# A minibinder on the surface of HspQ

On the bacterial heat shock protein HspQ, the binder covers a surface made of a short helical stretch, an aromatic patch, and a polar loop leading into a strand. The binder has 84 residues and meets this surface with its second helix and four strands.

Target sequence: MSTTKALFAVGQLVHHKMFDYRGVVIDVDSEFHGTEDWYSNMASSKPPKDNPWYHVLVDDSELRTYVAQRNLEPDDSGEPIRHPDVRMHFSGQTDDGYTIRRKDN

Starting binder: QTADELLEAVRRKMRELGFPDDVIEKSLEALRPKVEQLLKNSKHITVFALPKPGGVLNGFKDEKGQVILVRLEFDKNNNPTIIN

The predicted pose of the binder on its target:
């Protein structure tokens, strides 16, 4: 048995191919973890459930989205993500994306 | 919340973004079936809108925090097409 490898990491900038938005990945599921009702309300895309799905903070908004791997591509712009929750998850931005916030006690 | 109330929220967001009234009304007509579908599973939906070149990206967030996106693109006659 094999599992589909996740192509994007937490902190990585991504671009949604169909909806044309930028974002930053805050979490990754190896397969779909949403509800069946939510999935049925999705449009005709019906992405595979057995591939990775990503939690994304959407640039220039307060939205979090849940996105199948096939709908994402890397975002090479290097531009910051304007979202109120970025600082809760990340300590800063580098050329390679956002750095996960270390929990210092 | 009814479909008419949710579509009124879409109207307000699109008006805030500067879309002309005729474009907005055509968009509401195109969105009505999707809005009705969303309301079968949700009691209250909040609307978000982001402008895009030649279009608009609408976000619908239910009371559980779940988000559905609907992209509209406008042709040269300002007729919308839903991009899914």
């Amino acid at each position: 048995m094999s599992t589909t490898k996740a192509l994007f990491a937490v902190g990585q900038l991504v671009h949604h191919k169909m909806f044309d938005y930028r974002g930053v990945v805050i979490d990754v599921d190896s397969e779909f973890h949403g509800t069946e009702d939510w999935y049925s309300n999705m449009a005709s895309s019906k992405p595979p459930k057995d591939n990775p799905w990503y939690h994304v903070l959407v640039d220039d908004s307060e939205l979090r989205t849940y996105v199948a791997q096939r709908n994402l591509e890397p975002d090479d712009s290097g531009e910051p993500i304007r979202h109120p929750d970025v600082r809760m998850h990340f300590s800063g931005q580098t050329d390679d994306g956002y750095t996960i916030r270390r929990k210092d006690n | 919340q009814t479909a008419d109330e949710l579509l009124e929220a879409v109207r307000r967001k699109m008006r805030e973004l500067g879309f002309p009234d005729d474009v907005i009304e055509k968009s509401l007509e195109a969105l009505r079936p999707k809005v009705e579908q969303l309301l079968k599973n949700s009691k209250h939906i909040t609307v978000f809108a982001l402008p895009k070149p030649g279009g608009v990206l609408n976000g619908f967030k239910d009371e559980k925090g779940q988000v559905i996106l609907v992209r509209l693109e406008f042709d040269k006659n300002n007729n919308p097409t839903i991009i899914n």

Binder helix 2 and strand 3 lie against target Trp38 and Asn41. Binder Leu57 and Leu69 cover target Phe19 and Tyr21, while strand 1 reaches target Ser61 and Leu63.

All structures and binding effects here are a prediction model's estimates, presumably reasonable but unmeasured. Each step makes one or more replacements in the incumbent, the best binder so far, and is judged against it.

## The binder's loop and central strands

When it comes to replacing Ser42 with Ala, predicted binding stays about where it was. Neither residue makes a lasting target contact from this binder loop. Elsewhere, binder Gln66 loses its hydrogen bond to target Thr35 at no apparent cost. The starting design remains the incumbent.

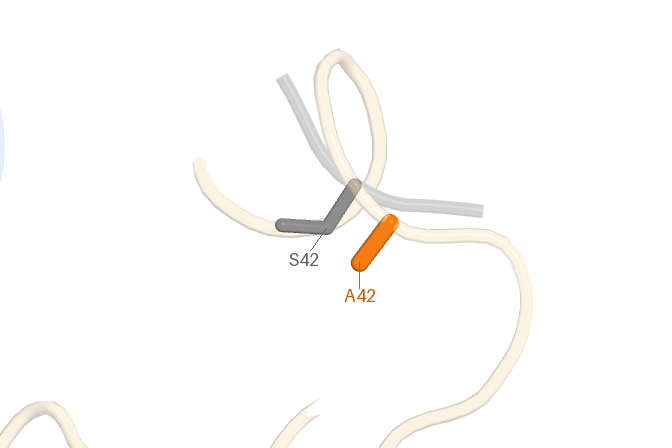
Ser42 to Ala, with the old side chain gray and the new one orange; target residues, blue in close-ups, are too distant to appear. Here and below, any dashes link polar atoms that lie close in one sampled model; the discussion ignores those that don't recur across predictions.

For the variant combining Leu38 to Thr and Leu69 to His, predicted affinity declines sharply. In the incumbent, Leu38 rests on target Asn41, and Leu69 against target Phe19, Tyr21 and Thr65. The variant has no reliable placement and is dropped. Polar side chains may serve these contacts poorly, but neither replacement can be blamed alone.

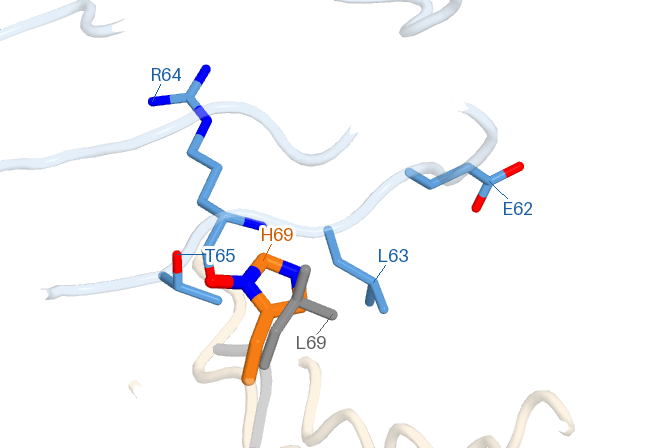
Leu69 to His near target Glu62, Leu63, Arg64 and Thr65, with the old binder laid onto the new pose.

In the presence of Leu57 to Phe, modelled binding appears greatly diminished. The leucine, on strand 2, fits against target Phe19 and Tyr21, whereas the variant's position is uncertain. An aromatic patch might seem to invite another ring, but phenylalanine is probably too bulky and rigid here. Leu57 stays.

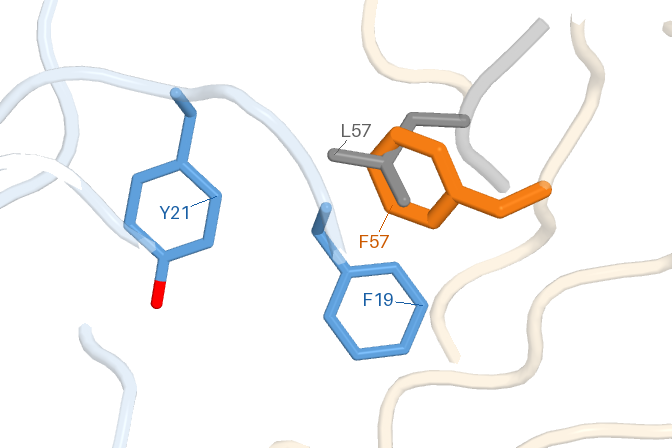
Leu57 to Phe beside target Phe19 and Tyr21.

Val67 to His sends predicted affinity far down. The backbone of this strand 3 valine hydrogen bonds to target Trp38, and with histidine no dependable complex emerges. Valine branches at its beta carbon and favors extended strands, so it may hold that backbone in position. It is retained.

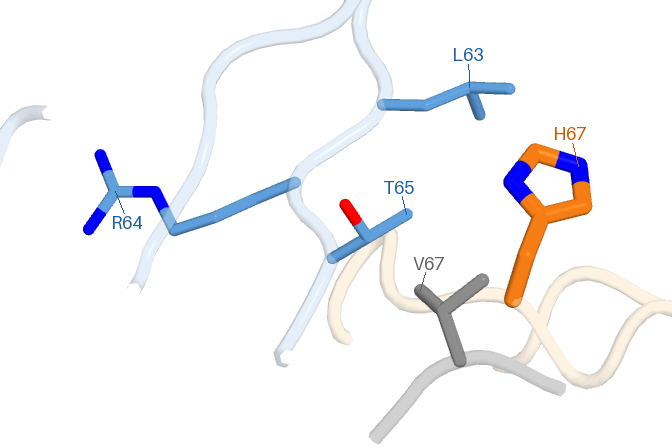
Val67 to His near target Leu63, Arg64 and Thr65.

The His44 to Arg variant behaves as an improved binder in the prediction. Neither side chain touches the target steadily from this loop, so the contacts do not explain the gain. Arg44 is carried forward.

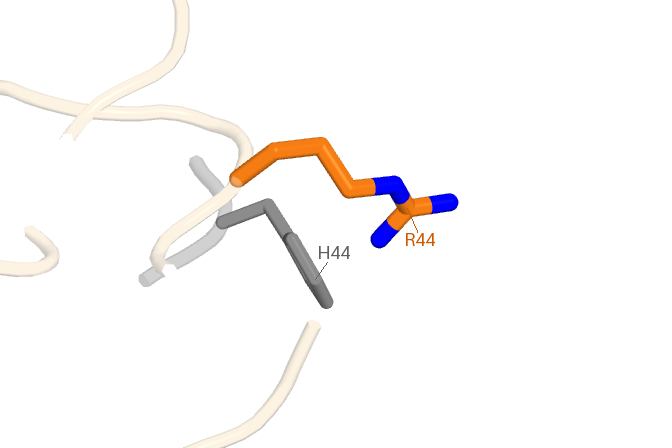
His44 to Arg, with no target residue near enough to draw.

## The target's helix and polar loop

With binder Asn41 changed to Thr, predicted binding gets better. The asparagine, on helix 2, leans on target Asp37. Threonine keeps that contact and adds a hydrogen bond to target Asn41, while binder Gln37 gains one to the backbone of target Ser40. A short side chain with a hydroxyl seems well matched to this polar helical face, and Thr41 joins the incumbent.

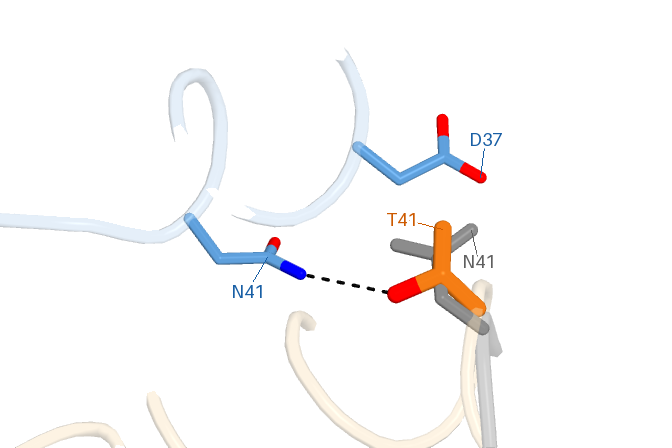
Binder Asn41 to Thr beside target Asp37 and Asn41.

For the Phe48 to Glu variant, computed affinity improves. On strand 1, phenylalanine touches only target Leu63. Glutamate lies along target Ser61 and Leu63 and hydrogen bonds to the backbone of target Glu62, its methylenes presumably supplying the packing and its carboxylate the acceptor. Binder Leu57 firms up against target Tyr21 and binder Val67 reaches target Leu63, although binder Gln37 loses its bond to target Ser40. Glu48 is kept.

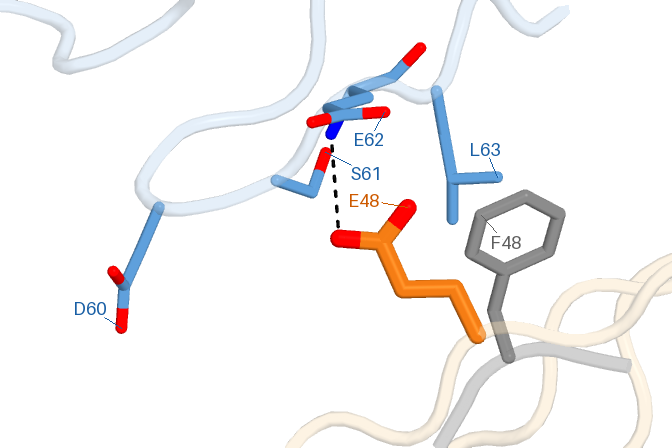
Phe48 to Glu beside the target loop from Asp60 to Leu63.

With Glu48 to Leu and Arg71 to Phe both present, modelled binding appears much weaker. Leucine cannot reproduce the bond to target Glu62. Nor can phenylalanine match Arg71, which hydrogen bonds from strand 3 to the backbone of target Met18 and lies against target Phe19. Either loss could matter. The variant cannot be placed with confidence, and the incumbent stands.

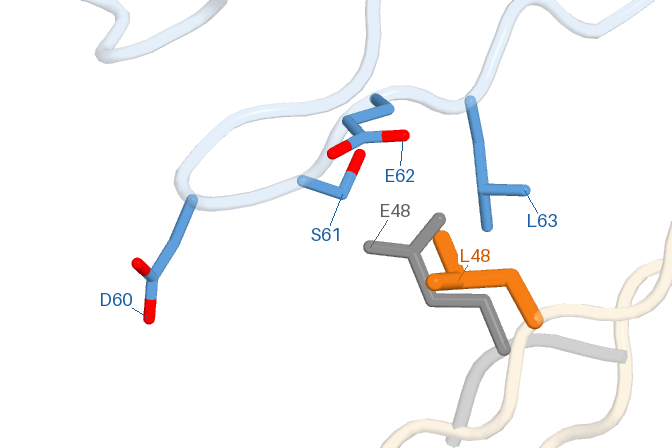
Glu48 to Leu with target Asp60, Ser61, Glu62 and Leu63.

Lys34 to Phe registers a steep fall in predicted affinity. From helix 2, lysine donates a hydrogen bond to the backbone of target Asn41. The ring has no donor and only grazes that residue, and binder Ile68 loses touch with target Met42. The lysine, which probably helps tether the two helices, stays.

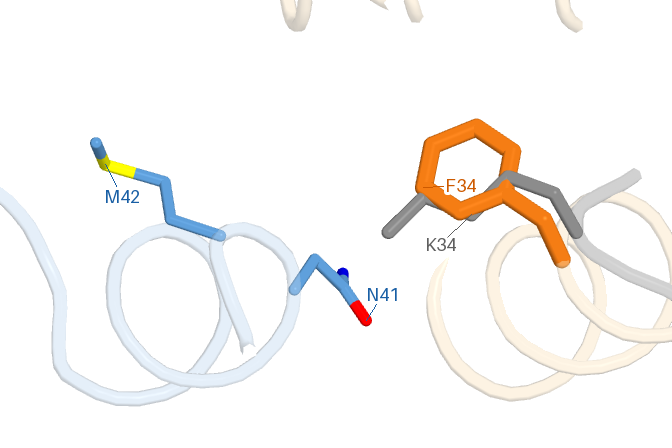
Lys34 to Phe beside target Asn41 and Met42.

## Strand 3, the binder's tail and their neighbors

The variant with Ile68 to Val and Asn84 to Thr is predicted to be a better binder. Ile68 contacts target Trp38, Asn41 and Met42, of which the smaller valine keeps only Asn41. At the binder's tail, Asn84 rests on target Ala43, whereas threonine merely brushes target Met18, Phe19, Ala43 and Ser44. These lighter contacts do not explain the gain, and both replacements are carried forward.

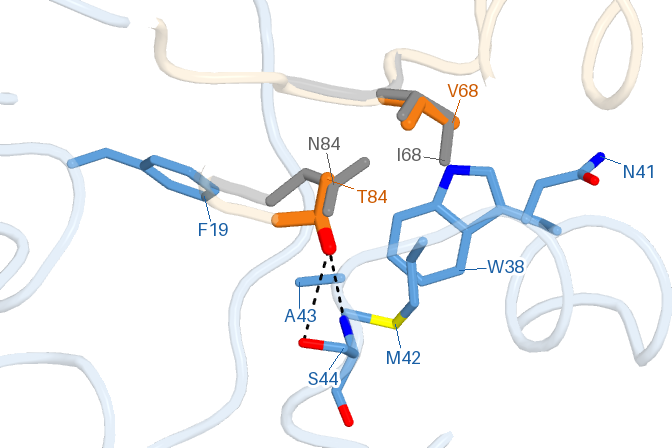
Ile68 to Val and Asn84 to Thr among target Phe19, Trp38 and Asn41 through Ser44.

As for Val67 to Met, predicted binding gets far worse. Methionine preserves the backbone bond to target Trp38 and the contact with target Leu63. However, binder Glu48 and Leu50 both leave target Ser61, and Glu48 loses its bond to target Glu62. The longer side chain may nudge the target loop away from strand 1. Val67 stays.

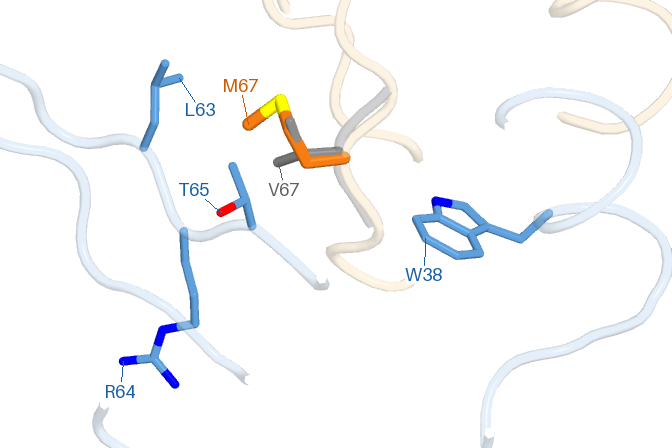
Val67 to Met with target Trp38, Leu63, Arg64 and Thr65.

For the variant pairing Thr41 to Asn with Thr84 to Val, expected affinity declines steeply. Valine settles on target Ala43, but the restored asparagine gives up threonine's contact with target Asp37 and its hydrogen bond to target Asn41. Binder Val68 also leaves target Asn41. This agrees with the earlier preference for Thr41, though Val84 may share the cost. Neither replacement is kept.

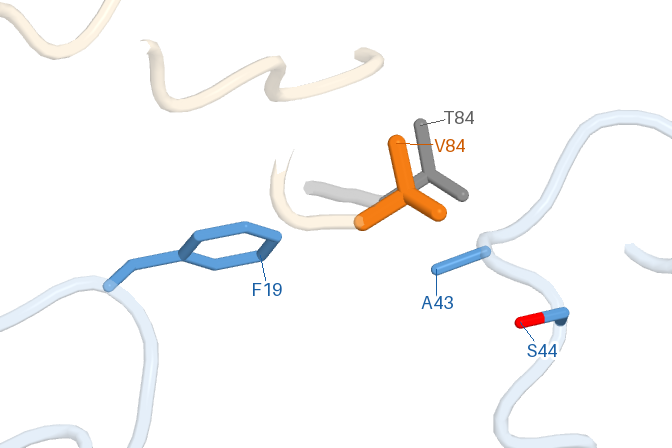
Thr84 to Val near target Phe19, Ala43 and Ser44.

In the presence of Gln37 to Asn and Gln66 to Tyr, computed binding appears severely diminished. In the current incumbent, Gln37 hydrogen bonds to target Asn41 and once more to the backbone of target Ser40, while Gln66 lies against target Trp38. Asparagine may be too short or tyrosine too large, but the variant yields no trustworthy pose and the effects cannot be separated. Both glutamines remain.

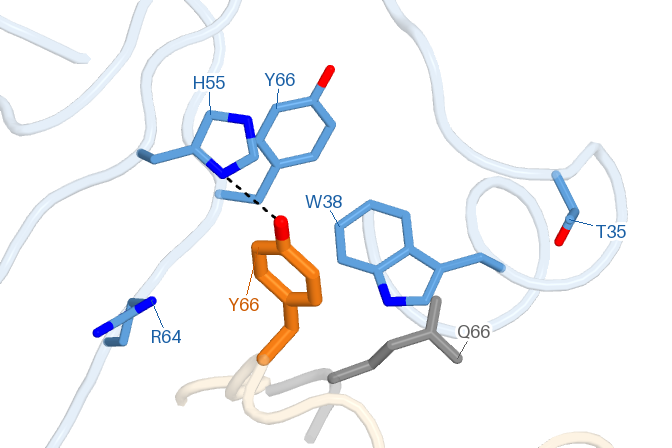
Gln66 to Tyr among target Thr35, Trp38, His55, Arg64 and Tyr66.

Glu48 to Leu, on its own, drives predicted affinity far down. Leucine still touches target Leu63, but loses target Ser61 and the backbone bond to target Glu62, and binder Leu57 slips off target Tyr21. Glutamate now outperforms both phenylalanine and leucine, suggesting that this loop rewards a hydrogen bond over purely hydrophobic contact. Glu48 stays.

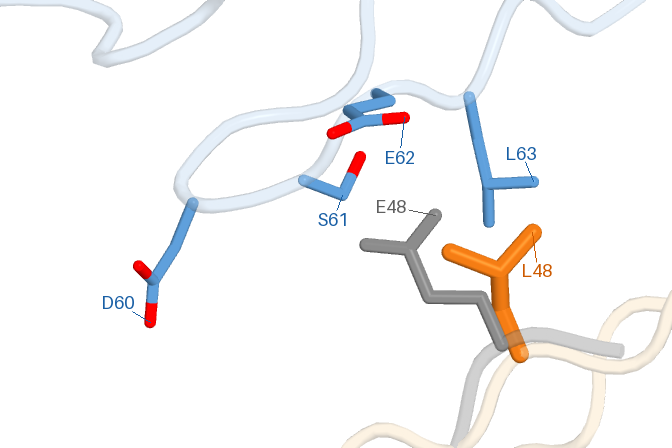
Glu48 to Leu against the target loop from Asp60 to Leu63.

The Val67 to Gln variant behaves as a badly compromised binder in the model. Valine offers a backbone bond to target Trp38 and a nonpolar contact with target Leu63, while glutamine leaves the arrangement unresolved. Like histidine and methionine, it is longer and lacks beta branching, so shape probably matters here as well as polarity. The incumbent is unchanged.

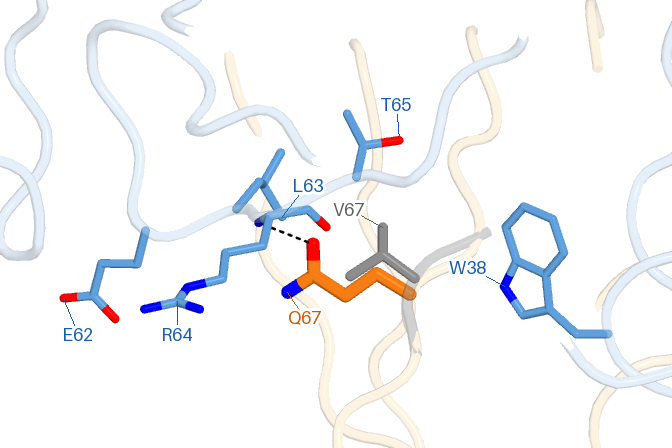
Val67 to Gln near target Trp38 and Glu62 through Thr65.

When it comes to Val68 to Gly, modelled binding gets much worse. Valine rests on target Asn41, whereas glycine only skims target Trp38 and Met42. Helix 2 contacts also rearrange: binder Lys34 and Gln37 make new contacts with target Asn41, binder Leu38 moves from it to target Met42, and binder Thr41 loses its packing and hydrogen bond. A side chain at position 68 seems to brace this junction, and valine is retained.

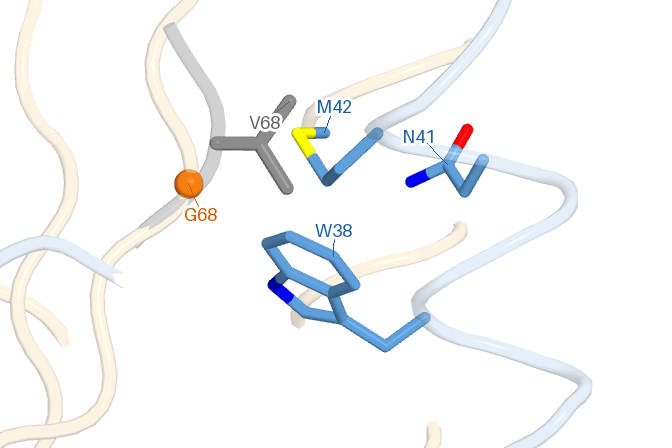
Val68 to Gly beside target Trp38, Asn41 and Met42.

For the Leu69 to Phe variant, predicted affinity declines. The ring keeps leucine's contacts with target Phe19, Tyr21 and Thr65 and adds target Leu63, but binder Thr41 comes off target Asp37. Extra bulk may gain local contact at the expense of the overall fit. Leu69 stays.

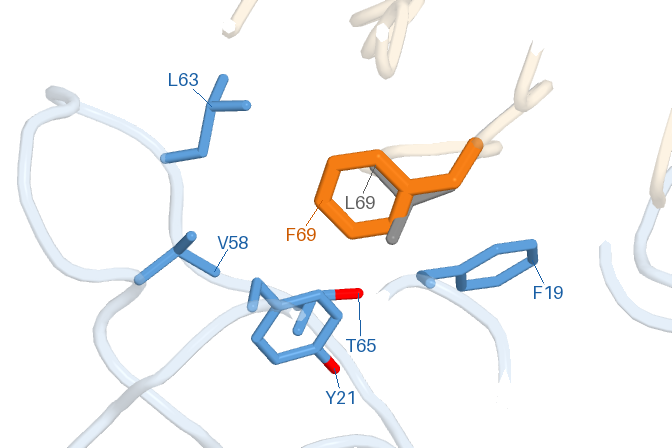
Leu69 to Phe among target Phe19, Tyr21, Val58, Leu63 and Thr65.

With Thr84 to Asn in place, computed binding appears diminished. Both residues only graze target Met18, Phe19 and Ser44, with asparagine brushing target Met42 instead of Ala43, so the contacts offer no clear reason. This lone reversal does suggest that threonine contributed to the earlier paired gain, and it is kept.

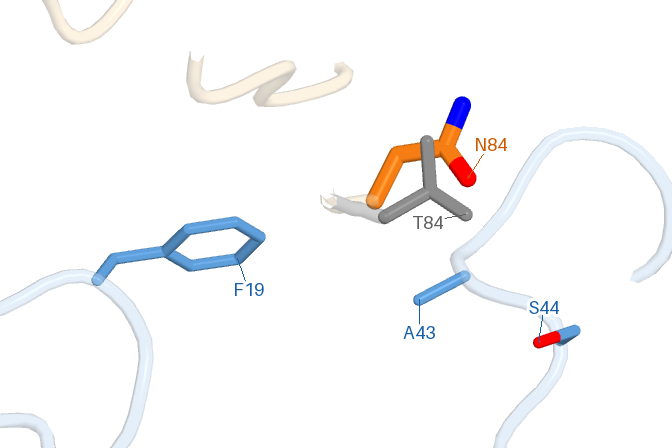
Thr84 to Asn near target Phe19, Ala43 and Ser44.

Thr41 to Tyr together with Val67 to Gln brings a large drop in predicted affinity. The pair removes compact side chains that face target Asp37 and Asn41 on one side and target Leu63 on the other, and no convincing complex results. Gln67 is already unfavorable alone, so the tyrosine cannot be judged. Neither replacement is adopted.

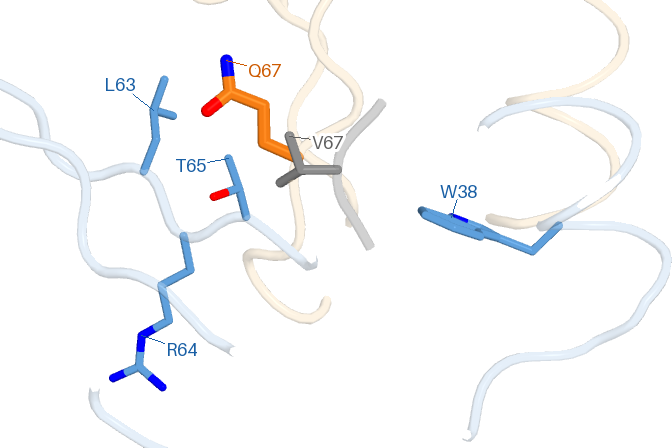
Val67 to Gln with target Trp38, Leu63, Arg64 and Thr65.

## The interface as a whole

The best design carries His44 to Arg, Asn41 to Thr, Phe48 to Glu, Ile68 to Val and Asn84 to Thr. It is predicted to bind far better than the starting design, and its interface is modelled with confidence.

Final binder: QTADELLEAVRRKMRELGFPDDVIEKSLEALRPKVEQLLKTSKRITVEALPKPGGVLNGFKDEKGQVVLVRLEFDKNNNPTIIT

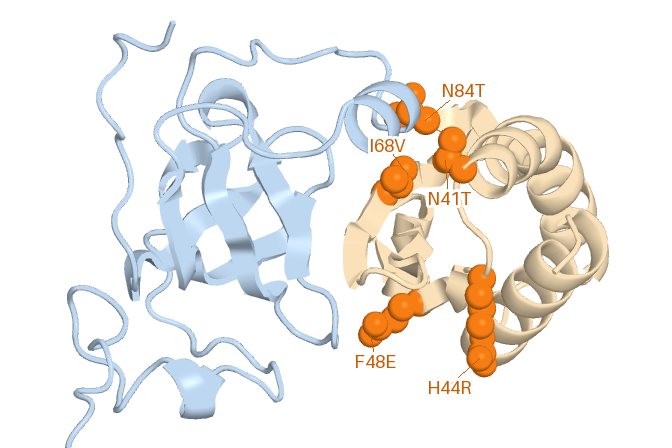
The final complex, with the target pale blue, the binder pale orange and side chains that differ from the start as orange spheres.

Over target Phe19 and Tyr21, the predictions favor leucines at binder positions 57 and 69, with binder Arg71 bonding to the backbone of target Met18 alongside. On strand 3 they favor valine at 67, whose backbone bonds to target Trp38, and a small branched side chain at 68.

Around this nonpolar center, they favor hydrogen bonding partners: binder Lys34, Gln37 and Thr41 facing the target helix around Asn41, and binder Glu48 reaching the backbone of target Glu62. Binder Arg44 and Thr84 are also preferred, for reasons the contacts leave open.

The predictions weigh against phenylalanine at binder positions 34, 57 and 69, purely hydrophobic residues at 48, longer side chains at 67, and glycine at 68. In these models, HspQ is best matched by compact aliphatic packing bordered by well-placed hydrogen bonds, often to its backbone.